# Mutating a minibinder against holo-[acyl-carrier-protein] synthase

A phenylalanine just past a glycine-rich loop is the landmark of this site on holo-[acyl-carrier-protein] synthase from Actinomycetota. Nearby helices mix arginines with hydrophobic side chains.

Target: MIRGIGVDAVDIERFRTSLGRTPSMRGRLFTEQELADVAEQVDQVRSLAARFAAREAVMKAMGLGLGAFGFHEVWVSRSTSGAPLLHVTGRAAELAVDRGITSWHLSLTHTDLVAIAYVVAE

Starting binder, 63 residues: VLFFFLDAGSNERLERIALKAAKKYGIKNPEDFKRLFTAIMAFSEDGDDFTEEDEEEAARFVN

Computed backbone of the complex, before any changes:
Amino acid sequence: MIRGIGVDAVDIERFRTSLGRTPSMRGRLFTEQELADVAEQVDQVRSLAARFAAREAVMKAMGLGLGAFGFHEVWVSRSTSGAPLLHVTGRAAELAVDRGITSWHLSLTHTDLVAIAYVVAE
Amino acid sequence: VLFFFLDAGSNERLERIALKAAKKYGIKNPEDFKRLFTAIMAFSEDGDDFTEEDEEEAARFVN
Repeated sequence: MIRGIGVDAVDIERFRTSLGRTPSMRGRLFTEQELADVAEQVDQVRSLAARFAAREAVMKAMGLGLGAFGFHEVWVSRSTSGAPLLHVTGRAAELAVDRGITSWHLSLTHTDLVAIAYVVAE
Repeated sequence: VLFFFLDAGSNERLERIALKAAKKYGIKNPEDFKRLFTAIMAFSEDGDDFTEEDEEEAARFVN
């Protein structure tokens, strides 16, 4: 049974400008694993924007807003096939259990302008 | 639809900090306010000493 759906889009160039103006923000928003996963990409910001959108999409899927859980409690890894996998931990995991959520599905995409995350909670 | 009171004291404090900063730096539109709140959350995690330097950096994030 679907418990929630969340979609979020992040403007890539606005996100790039913001990360450049606030150097510490990469480590504050993203896990070391996420930063390592994008380190070899020609344009890391596109991938980071999608991962940020994933956090926002998770919030929306649970009917929550900013401040409900920490940015390191929801993060994205890659499977062996290269597909993105969503991880929900800590306070975010407790909130998910309270809502009867047992699994998460994630899809990421980009254009030149926006990064989009689509999340289904079951 | 976006509604929460999970750690009410923490969220209320962050909201007050964000509203003060929004007024100080002239941040008026909702999208920019969300970006400001995002930055304030990010800077507040490390033990809750939210400095004037943190406030300036958070405002810079909003661009």

Every structure and outcome here is a computed prediction, untested in the lab. Each step mutates the running best and is compared with it. That is initially the starting binder, which the calculation cannot place reliably on the target.

## Step 1: aspartate 46 to serine, glutamate 57 to leucine

The ranking is essentially unchanged. Removing a negative charge from each of the binder's second and third helices leaves its placement uncertain, so there are no contacts to interpret. Neither mutation is kept.

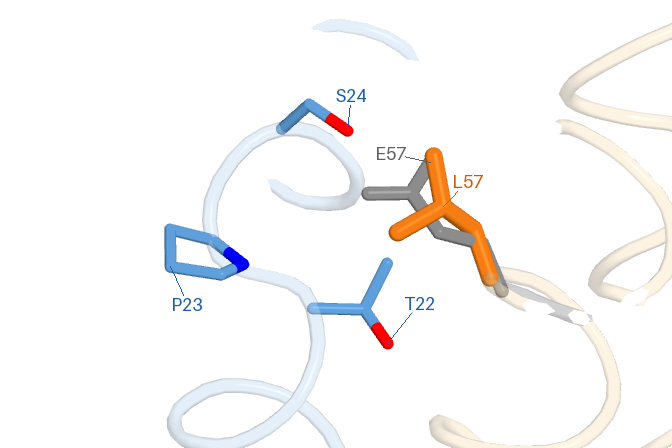
Glutamate 57 to leucine, with the old side chain gray, the new one orange, and target Thr22, Pro23 and Ser24 blue. Only one of the repeated predictions is pictured each time, with dashes for its possible hydrogen bonds; the text follows the consensus of the predictions, so the two can differ.

## Step 2: aspartate 32 to glutamate, phenylalanine 43 to histidine

The calculation has no real preference. In the binder's second helix, His43 now rests against the target's Arg28, while Glu32 finds no consistent partner. The starting binder stays.

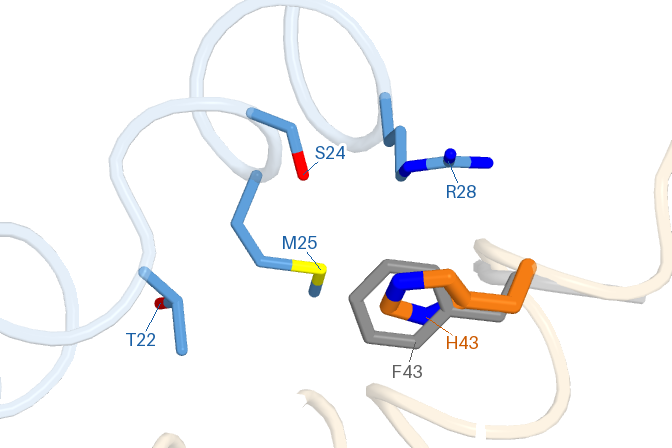
Phenylalanine 43 to histidine, beside target Met25 and Arg28.

## Step 3: glutamate 57 to threonine, valine 62 to alanine

The predicted effect is neutral. Shortening these third-helix side chains still yields no trustworthy binding mode, and both mutations are dropped.

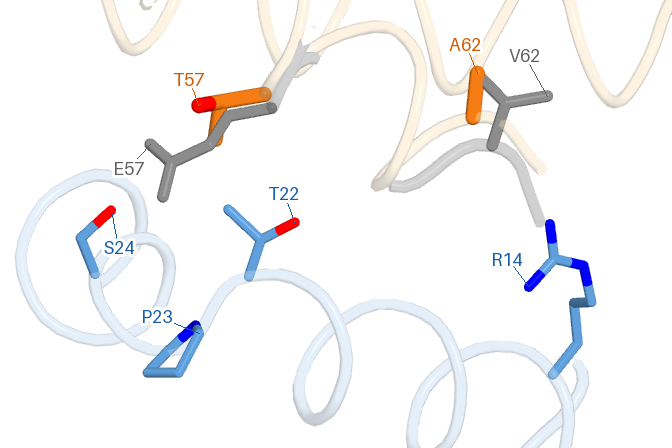
Glutamate 57 to threonine and valine 62 to alanine, with target Arg14, Thr22 and Ser24.

## Step 4: phenylalanine 3 to threonine, alanine 42 to tyrosine

This pair ranks lower and is discarded. It removes a ring from the binder's opening loop and adds one to the second helix. With neither design reliably docked, contacts cannot tell us which mutation is responsible.

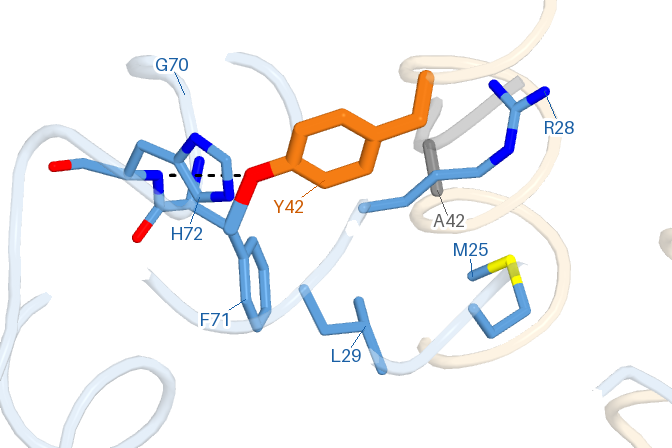
Alanine 42 to tyrosine, among target Met25, Arg28 and Phe71.

## Step 5: methionine 41 to glutamine

Predicted binding is much stronger, and this becomes the running best. The previously unplaced binder now docks with confidence. Gln41, in its second helix, hydrogen bonds to the backbone of the target's Phe69 and lies against Phe71. Glutamine has roughly methionine's reach but ends in an amide, which probably anchors the helix by satisfying an exposed backbone group.

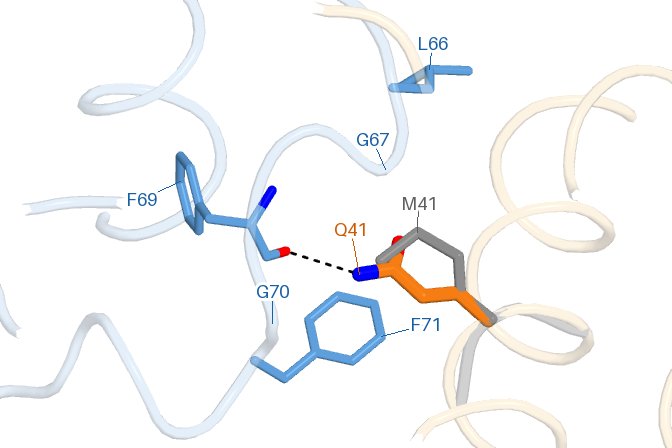
Methionine 41 to glutamine, next to target Phe69 and Phe71.

## Step 6: alanine 42 to threonine

The calculation disfavors this mutation, so alanine stays. Both residues nestle among the target's Met25, Arg28 and Phe71, with a backbone hydrogen bond to Arg28. Elsewhere, though, binder Ser10 loses touch with target Gly65, and binder Asn11 loses its backbone hydrogen bond to target Leu66. The branched side chain may be too big for this spot, nudging the whole binder.

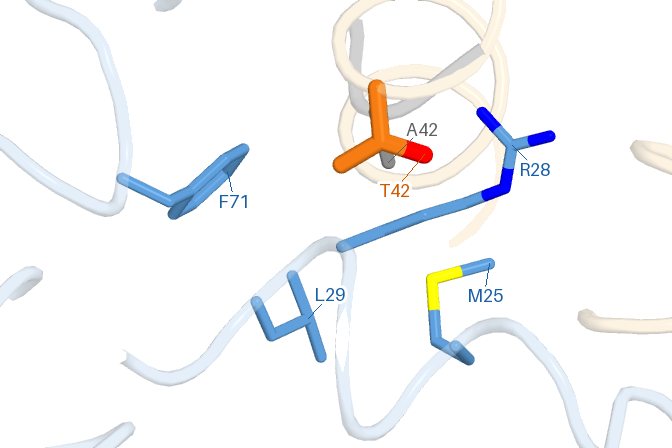
Alanine 42 to threonine, with target Met25, Arg28, Leu29 and Phe71.

## Step 7: glutamine 41 to tyrosine

The predicted effect is strongly negative. Where Gln41 held the target's Phe69 backbone and Phe71 ring, tyrosine leaves the binder without a dependable placement. A bulky, rigid ring presumably cannot put its polar tip where the amide sat. Glutamine remains.

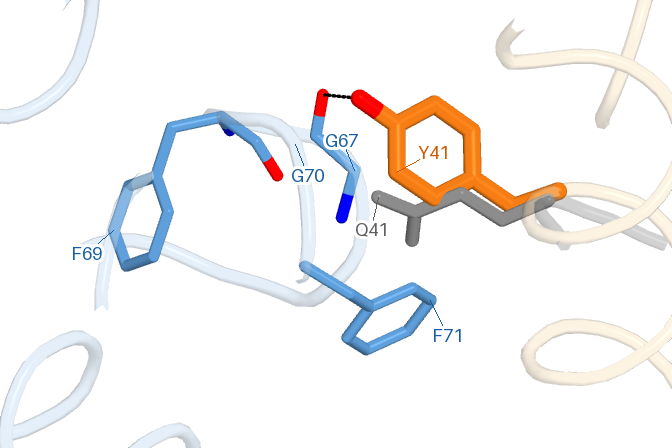
Glutamine 41 to tyrosine, near target Phe69, Gly70 and Phe71.

## Step 8: glutamate 31 to aspartate

The two designs rank about level. Glu31, early in the binder's second helix, only grazes the target's Arg14, and the shorter aspartate has no lasting contact. A backbone hydrogen bond appears between binder Gly9 and target Gly65, but the mutation is not kept.

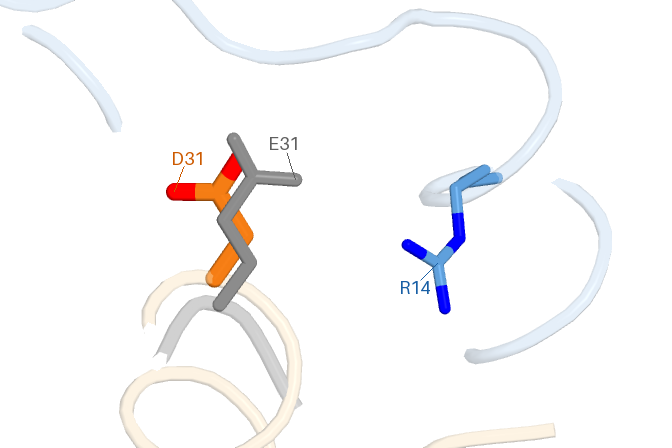
Glutamate 31 to aspartate, with target Arg14.

## Step 9: glutamate 57 to arginine

By the score this is a tie, so glutamate stays. The binder's Glu57 leans on target Thr22, whereas arginine brings a positive charge near target Arg28. Meanwhile binder Thr38 gains contact with target Leu29, which might offset any repulsion.

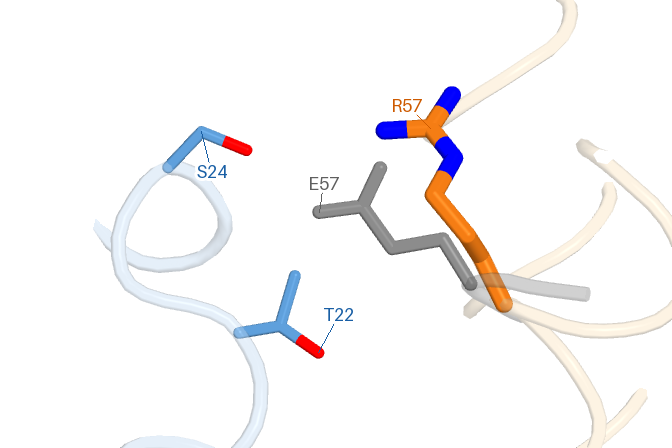
Glutamate 57 to arginine, beside target Thr22 and Ser24.

## Step 10: serine 10 to threonine

Predicted binding hardly moves. Ser10, in a binder loop, sits against the target's Gly65, while threonine merely brushes Gly65 and Leu66. Binder Gly9 and Asn11 gain hydrogen bonds to the backbone of target Gly65 and Gly67, respectively, with no net benefit. Serine is retained.

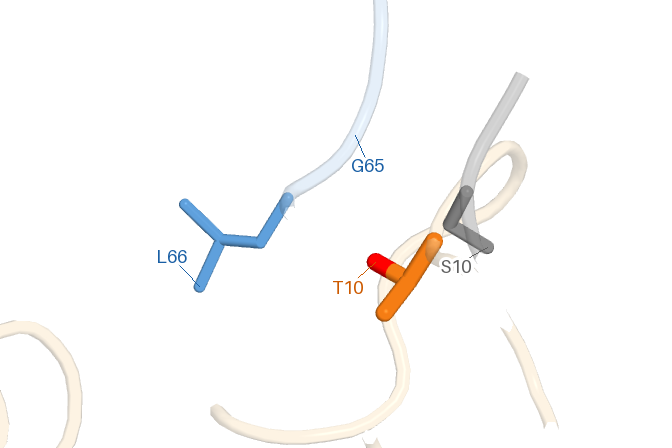
Serine 10 to threonine, with target Gly65 and Leu66.

## Step 11: phenylalanine 43 to tryptophan

Tryptophan is inferior by the score and is dropped. Both rings contact the target's Thr22, Met25 and Arg28, so the contacts don't explain the loss. The larger ring may simply fit less comfortably.

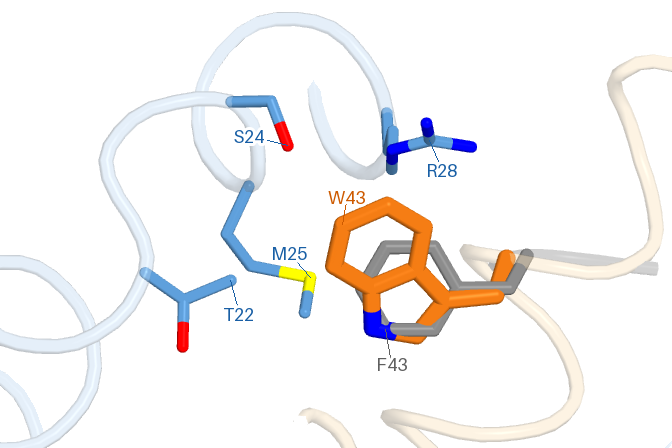
Phenylalanine 43 to tryptophan, against target Thr22, Met25 and Arg28.

## Step 12: arginine 35 to tyrosine, arginine 60 to alanine

The calculation strongly favors this pair, and both join the running best. Arg35, in the binder's second helix, pressed against the target's Arg14, positive against positive. Tyrosine keeps that contact without the charge and extends it to target Phe15 and Ser18. In the third helix, Arg60 skimmed target Arg21, and alanine lightly touches Arg21 and Thr22.

Binder Thr38 and Phe61 also gain contacts with target Leu29 and Leu19, respectively, while binder Lys34 loses a salt bridge to target Glu56. Less repulsion and broader packing are plausible causes, but neither mutation is tested alone, so the credit cannot be divided.

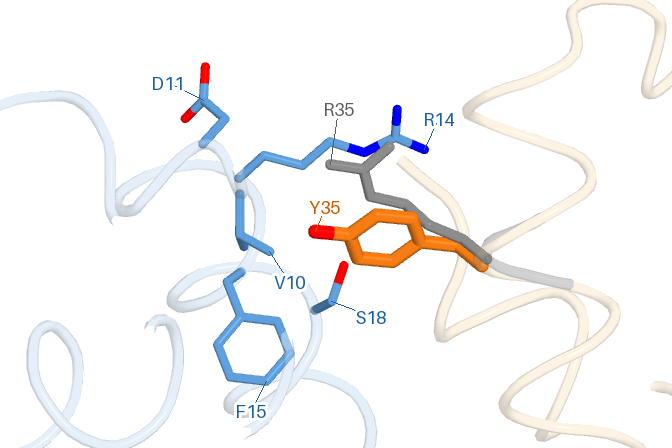
Arginine 35 to tyrosine, with target Arg14, Phe15 and Ser18.

## Step 13: phenylalanine 43 to aspartate

This variant ranks far lower and is set aside. The ring's contacts with target Thr22, Met25 and Arg28 give way to an uncertain placement of the whole binder. An acid near Arg28 might look attractive, but a short, charged side chain probably cannot replace the nonpolar packing here.

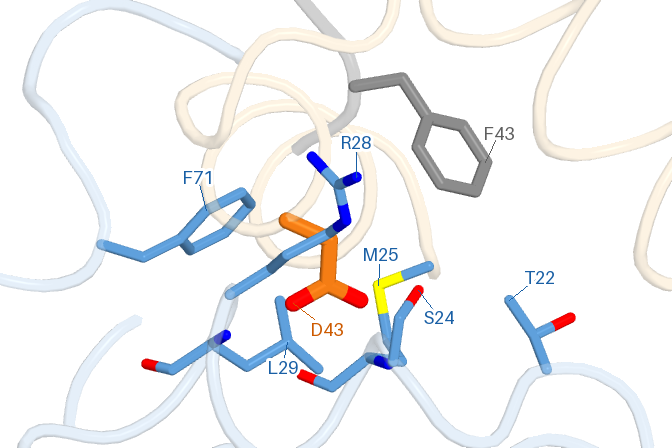
Phenylalanine 43 to aspartate, with the variant laid onto the earlier design's pose near target Thr22, Met25 and Arg28.

## Step 14: lysine 34 to arginine

The predicted effect is negligible. From the binder's second helix, either residue forms a salt bridge with Asp8 on a target strand, suggesting that both supply the charge adequately. Lysine stays.

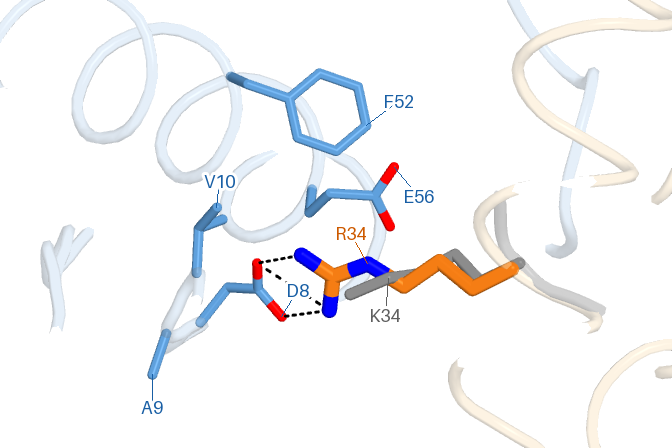
Lysine 34 to arginine, with target Asp8, Phe52 and Glu56.

## Step 15: leucine 6 to phenylalanine

Neither residue is favored over the other. This position in the binder's opening loop has no persistent target contact with either side chain, and leucine is kept.

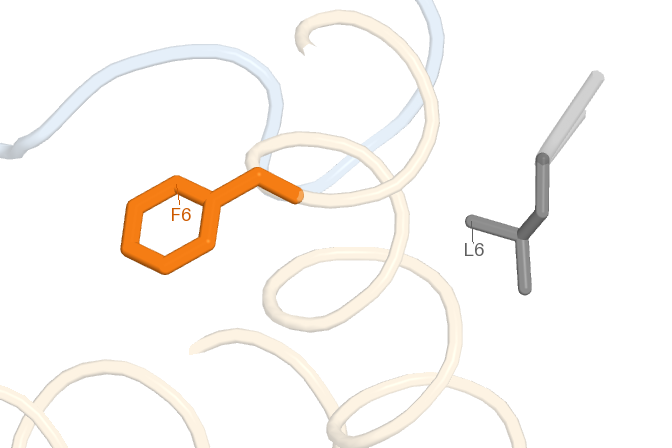
Leucine 6 to phenylalanine, with the old binder laid onto the new pose and no target residue close enough to draw.

## Step 16: phenylalanine 43 to isoleucine

Isoleucine ranks higher and enters the running best. Of the ring's target partners, it keeps Arg28 and gives up Thr22 and Met25. Binder Glu57 gains a hydrogen bond to target Ser24, while binder Phe61 loses contact with target Leu19. A compact hydrophobe may let the helices settle more comfortably, which would fit the losses with bulky tryptophan and charged aspartate. Histidine's neutral result came before Gln41, so it is hard to compare.

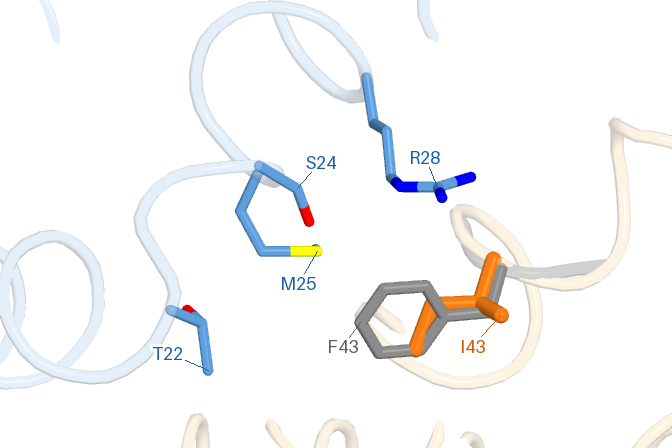
Phenylalanine 43 to isoleucine, with target Thr22, Ser24, Met25 and Arg28.

## The overall best design

The best design carries Tyr35, Gln41, Ile43 and Ala60. It ranks far above the start and has a confidently predicted interface.

Final binder: VLFFFLDAGSNERLERIALKAAKKYGIKNPEDFKYLFTAIQAISEDGDDFTEEDEEEAAAFVN

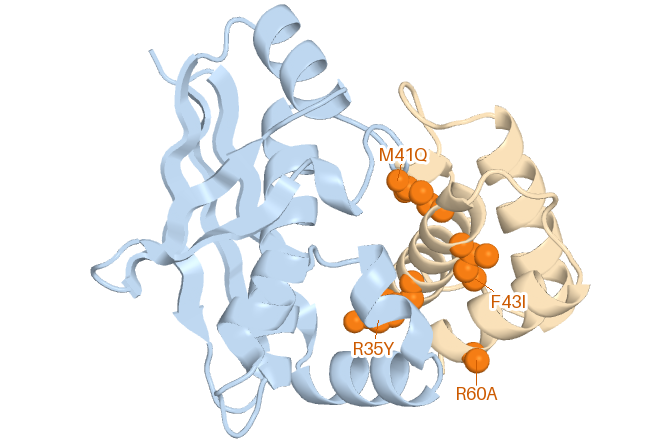
The whole final complex, with the target pale blue, the binder pale orange, and side chains that differ from the start as orange spheres.

## What this target wants from a binder

The predictions favor an interface carried mainly by the binder's second helix. Position 41 prefers glutamine, whose amide reaches the backbone of target Phe69 beside Phe71. Position 42 does best as a small alanine, and position 43 as a compact hydrophobe against target Arg28. Tyrosine at 35, covering target Arg14, Phe15 and Ser18, is favored together with alanine at 60.

In the final model, binder Asp32, Lys34 and Asp46 form salt bridges with target Arg14, Asp8 and Arg28, respectively, and arginine serves about equally at 34. Binder Phe37 rests on target Leu66 and Gly67, Thr38 on target Phe52 and Phe71, and Phe61 on target Ser18, Thr22, Met25 and Leu29. These three binder positions are never mutated, so their preferences remain open.

The calculations argue against methionine or tyrosine at 41, extra bulk at 42, tryptophan or aspartate at 43, and keeping the arginine pair at 35 and 60. The substitutions tried at 6, 10, 31 and 57 make little predicted difference.